Target: Fe-S oxidoreductase

Target sequence: MSAGPRALPLARLGYWYATGVGFLWGLIWSTGPIERHDGLWVFRGMPKWTFGRGGSCVGSCYLTDQNAGPAVLRHERVHREQWRRYGLAMPLLYALAGRDPLRNRFEVEAGLRDGGYLRGPVPRTAAAHTDRPPHQAPPTLGA

Starting minibinder sequence: PHYDDDDDDDDAIRVRRDPDGNGVTYTPPRSFRRALRRRFIDALKKGSPAAYLFLLSVAVFSGSPTALAILLLMLRRRQ

Computed backbone of the complex, before any changes:
Amino acid sequence: MSAGPRALPLARLGYWYATGVGFLWGLIWSTGPIERHDGLWVFRGMPKWTFGRGGSCVGSCYLTDQNAGPAVLRHERVHREQWRRYGLAMPLLYALAGRDPLRNRFEVEAGLRDGGYLRGPVPRTAAAHTDRPPHQAPPTLGA
Amino acid sequence: PHYDDDDDDDDAIRVRRDPDGNGVTYTPPRSFRRALRRRFIDALKKGSPAAYLFLLSVAVFSGSPTALAILLLMLRRRQ
């Protein structure tokens, strides 16, 4: 495949175009402040129809409703670097890598557990019976 | 929610730095966001090629199936 991280020609232009598209989309639809975190522009409070699979990384912009914890942001920074490397070829290469995120090399590179694709017992305790980090807030915080 | 939607916001972006220096938070004026959204919707209604290209880019880059469906619907209505 490749011996090292080498950007395609014109990838830089494609990356900033994708970043501009993502930034404008976030400006239009997000309901919260815009946050700059470790090379990402994070847009929270996006309507769910405006992104896919819990959040979308478009260039350096991460667009999400509420799914922006530290693990997810680590995962999405790798997607930003993929955009920088491949530019506008990134969506095509992602599609060609397959529809199963567990086998897609871009998702594997970004870290399947950090991305929330892996469910399984947390090895620390036998009492855990919820394998997936819930996006649903527990209603039991009162008391 | 309150009537603060009438916001006396300046036309300036508010900036707040985290105390640790790791992040910066920007809050654009609400009037700016509303105007931008209105311009985008109006451009789609007028059939602006730039607005269609932008929506196509969003659909492809974000993977939002709804953004793609909206684009296809708008294109169909132009016949």

All structures and effects on binding described here are computed predictions, not laboratory measurements.

The first trial changes F to Y at position 32 and R to K at position 33, in the binder's first helix. The pair is predicted to be neutral, and the starting design stays. Y32 gives up the phenylalanine's contact with target L27. K33 still hydrogen-bonds to target S30 and trades a bond to the G32 backbone for one to the L27 backbone, so lysine seems able to stand in as a donor.

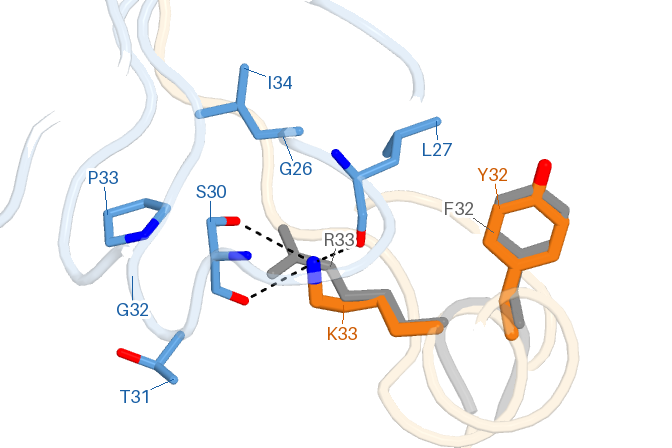
F32Y and R33K near target L27, S30 and G32, with old side chains in gray, new ones in orange and target residues in blue. In every panel, a dashed line is a polar contact in that particular model; the text follows the consensus of the predictions, so the two can differ.

The next trial combines T to V at position 27, in the binder's second strand, with S to P at loop position 64. It scores below the starting design and is dropped. Either residue at 27 only grazes target P33. S64, however, lies against target F51 and hydrogen-bonds to the W49 backbone, and proline, which has no donor, loses both interactions. Binder T66 also shifts from target W49 to T50 and F51. The proline is the likelier cause, though it is not tested alone.

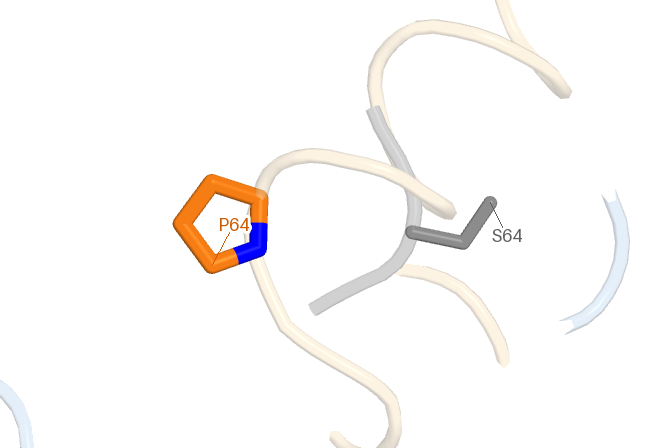
S64P, with the old binder overlaid on the new pose and no target residue near enough to draw.

Changing V to I at position 24, in the same strand, is predicted to be harmless but brings no gain, so valine stays. This residue pairs with target R36 through a main-chain hydrogen bond, which either side chain allows.

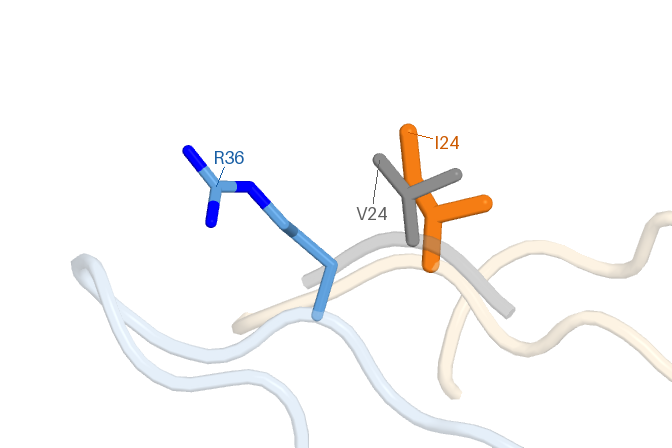
V24I beside target R36.

With R to L at position 37, in the first helix, the binder is predicted to bind more weakly, and the mutation is discarded. Leucine still rests against target I28 and W29 but cannot replace arginine's hydrogen bond to the I28 backbone. Binder R33 also loses a bond to target S30. Position 37 appears to need a polar tip as well as a greasy stem.

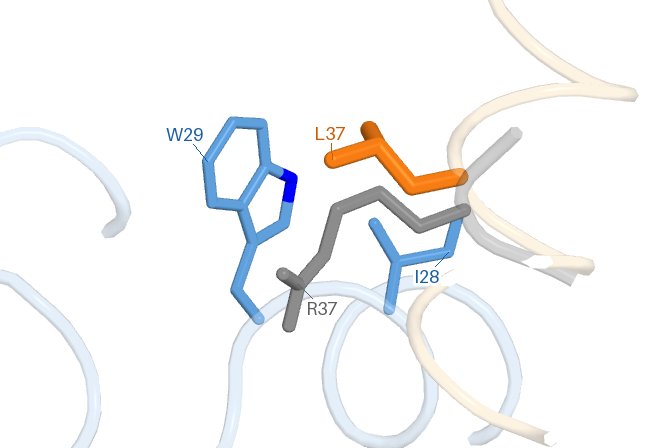
R37L with target I28 and W29.

A trial of Y to I at position 26, in the second strand, scores level with the starting design and is not kept. Isoleucine preserves both the main-chain bond to target I34 and the contact with W41, which suggests that the aromatic ring is dispensable.

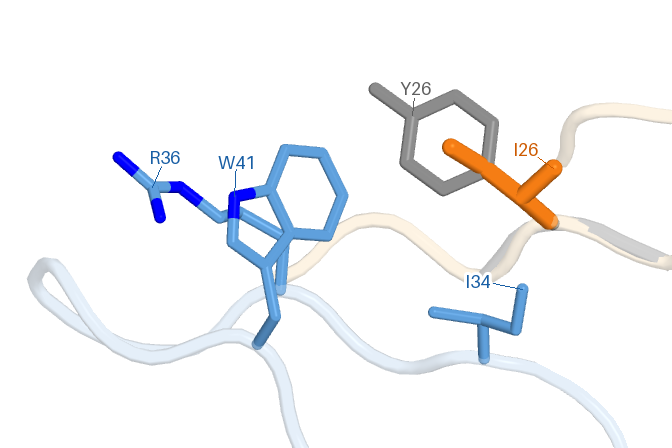
Y26I among target I34, R36 and W41.

P to Q at position 28, in the loop after that strand, is predicted to be neutral, and proline remains. Glutamine leaves target I34 for L27, touching it and hydrogen-bonding to its backbone. Meanwhile binder R33 loses bonds to target S30 and G32 but gains contact with I28, and binder T25 reaches target E35. The gains and losses may simply cancel.

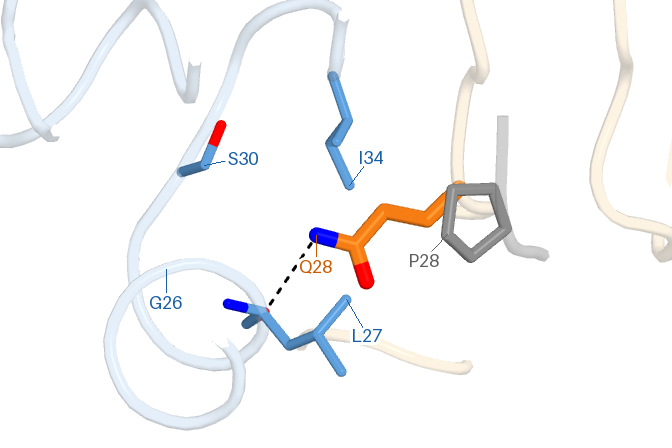
P28Q near target L27, S30 and I34.

D to S at loop position 18 is tried together with A to V at position 67, in the third helix. This design outperforms the start in silico and becomes the best design so far, carrying both mutations forward. D18 only brushes target H37, and serine makes no lasting contact. Where alanine hardly reaches target W49, valine fits against W25, W49 and T50. Better filling of this tryptophan-lined patch is a plausible explanation, although the two mutations are not separated.

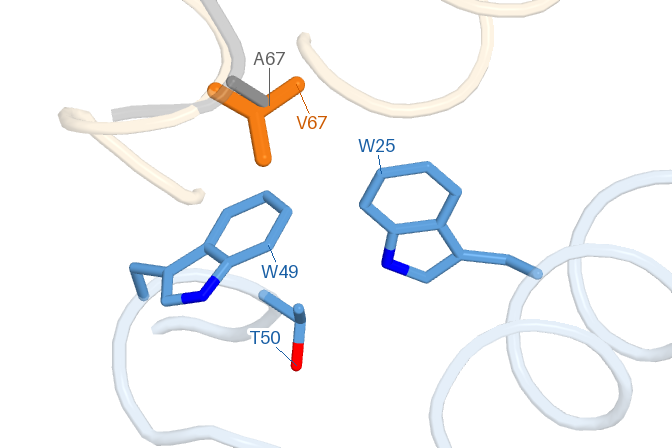
A67V with target W25, W49 and T50.

In the second helix, S to Y at position 57 and F to L at position 61 are together predicted to be deleterious, and neither is kept. Y57 still touches target Y17 and V21 but lacks serine's hydrogen bond to Y17. L61 holds on to target A18, V21, V58 and W83, yet no longer reaches Y17, L88 or P91 as phenylalanine does. The lost bond, the less completely filled hydrophobic pocket, or both could be responsible.

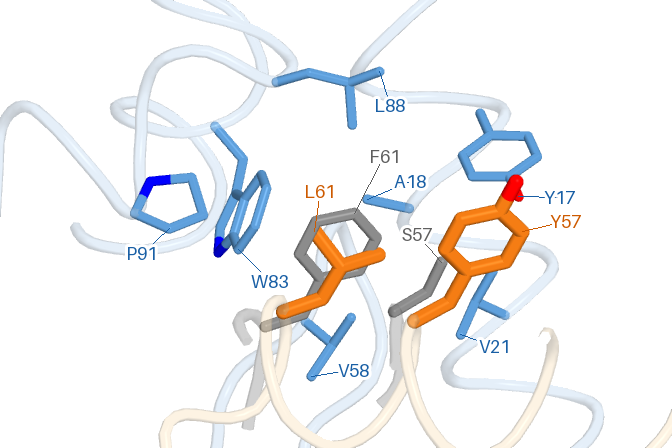
S57Y and F61L among target Y17, A18, V21, V58, W83, L88 and P91.

S to T at position 62, also in the second helix, neither outperforms nor underperforms the best design so far in silico, and is set aside. The backbone hydrogen bond with target S56 persists. Threonine, larger by a methyl group, adds contact with that serine to no apparent benefit.

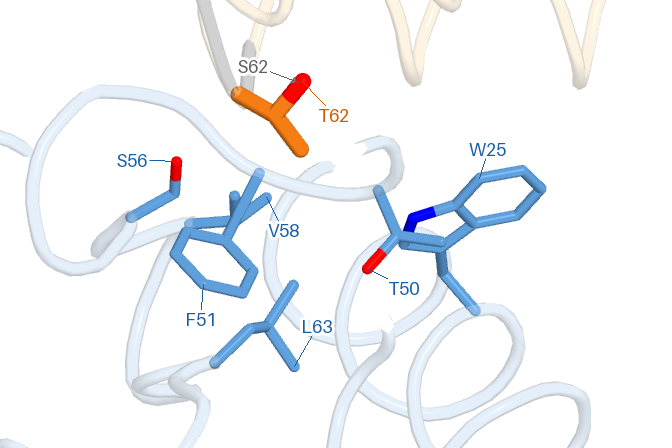
S62T near target T50, F51, S56 and V58.

Another trial pairs T to F at position 27 with S to T at position 62. The result is predicted to be neutral and is not adopted. The phenylalanine settles against target P33, which threonine only skims, while T62 meets target S56 as before. Covering this proline seems to add little.

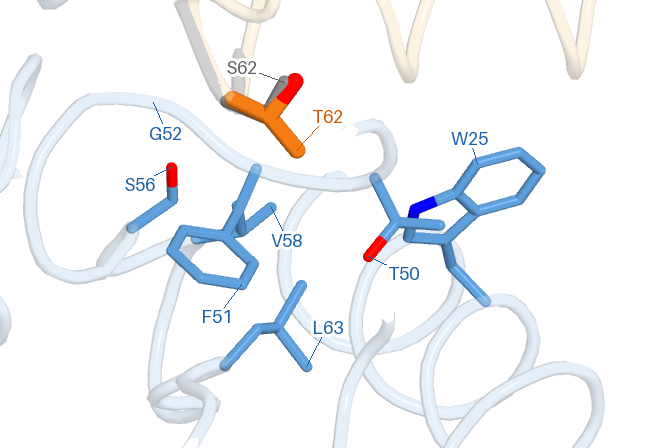
S62T with target F51, G52, S56 and V58.

Mutating I to K at position 70, in the third helix, is predicted to be harmless, though isoleucine is retained. Both residues lie against target W49. Lysine's long aliphatic stem can probably cover the ring while its charge stays in solvent.

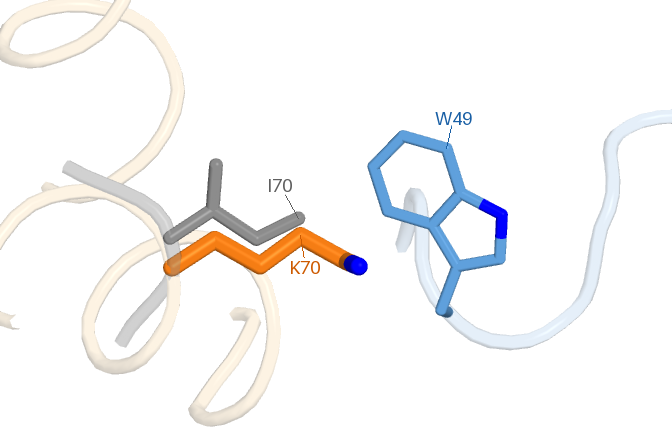
I70K against target W49.

N to D at loop position 22, again with S to T at position 62, scores about even with the best design so far, which stands. Asparagine only just reaches target H37, whereas aspartate rests against it and hydrogen-bonds to the backbone of target D38. This also brings two negative charges close together, which may offset the new bond. T62 repeats its contacts with target S56.

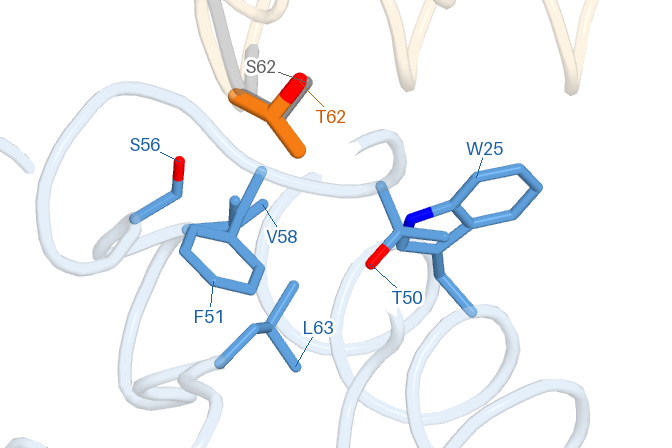
S62T beside target T50, S56 and V58.

With G to V at position 23, in the loop just before the second strand, the binder is predicted to bind more tightly, and this becomes the best design so far. Glycine has only glancing contact with target R36 and H37, while valine lies across E35 and H37. Binder F32 also regains its contact with target L27. Valine probably helps by covering the face of the target's strand, and its branched side chain may favor the extended backbone needed for the neighboring strand pairing.

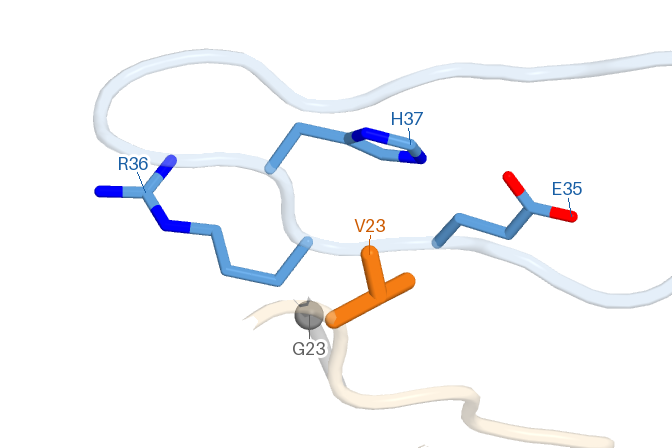
G23V over target E35, R36 and H37.

M to F at position 74, in the third helix, is predicted to be neutral and is not carried forward. Neither side chain stays in touch with the target. Contacts appear elsewhere, between binder F54 and target I28 and between binder V67 and target T50, without changing the outcome.

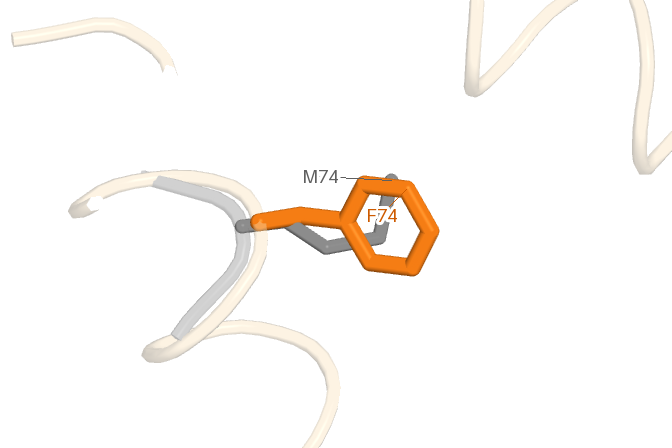
M74F, with no target residue near enough to draw.

Two loop mutations, P to V at position 28 and S to N at position 64, score on a par with the best design so far and are left out. Valine moves from target I34 to L27, while binder Y26 gains side-chain contact with I34 and binder F32 loses L27. Unlike the proline tried earlier at 64, asparagine keeps the hydrogen bond to the target W49 backbone and the contact with F51. This fits the idea that the position needs a donor.

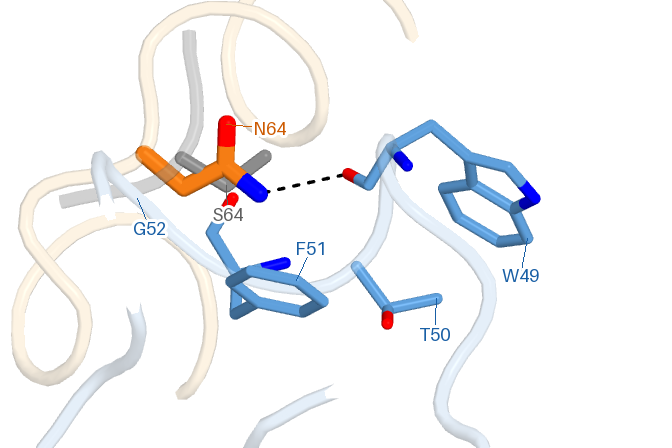
S64N with target W49, T50, F51 and G52.

V to A at position 58, in the binder's second helix, is predicted to be harmless, and valine stays for want of a gain. Even alanine reaches target W25, so bulk seems unnecessary here. Binder F54 picks up target I28, while binder F32 lets go of target L27.

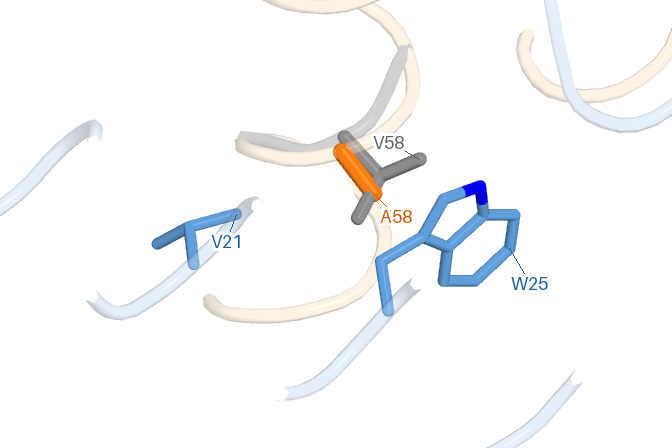
V58A near target V21 and W25.

The best design overall comes from the G to V trial at position 23 and also carries D to S at position 18 and A to V at position 67. It scores above the starting design, and its interface is predicted with confidence.

Final sequence: PHYDDDDDDDDAIRVRRSPDGNVVTYTPPRSFRRALRRRFIDALKKGSPAAYLFLLSVAVFSGSPTVLAILLLMLRRRQ

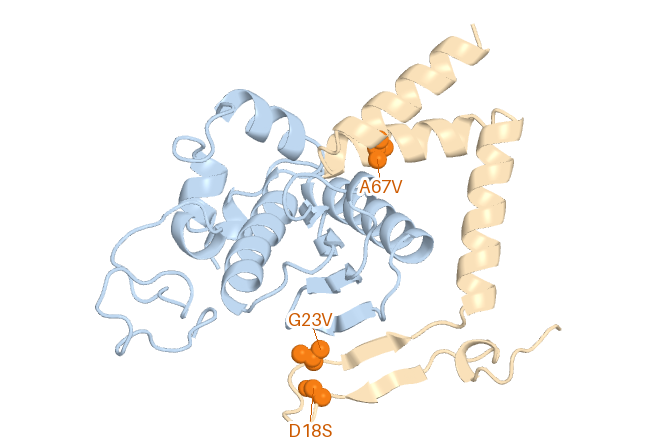
The whole final complex, with the target in pale blue, the binder in pale orange and side chains that differ from the start as orange spheres.

For this target, the predictions favor a binder that pairs with an exposed strand and covers a broad hydrophobic surface. Binder positions 24 and 26 bond through their backbones to target R36 and I34 and tolerate isoleucine, while valine is preferred to glycine at 23. Binder L36, F40, F54 and L55 cover the target helix around L24, W25 and I28, though they are never varied. Binder F61 fills the pocket lined by target Y17, W83, L88 and P91, and valine at 67, introduced alongside serine at 18, fits against target W25 and W49.

Around this core, the favored side chains donate hydrogen bonds: arginine or lysine at binder position 33, arginine at 37, serine at 57, and serine or asparagine at 64. The changes to avoid are leucine at 37, tyrosine at 57 combined with leucine at 61, and probably proline at 64, all of which remove a hydrogen bond in designs predicted to bind more weakly. Binder positions 28, 58, 62, 70 and 74 accept the substitutions tried, with no predicted gain.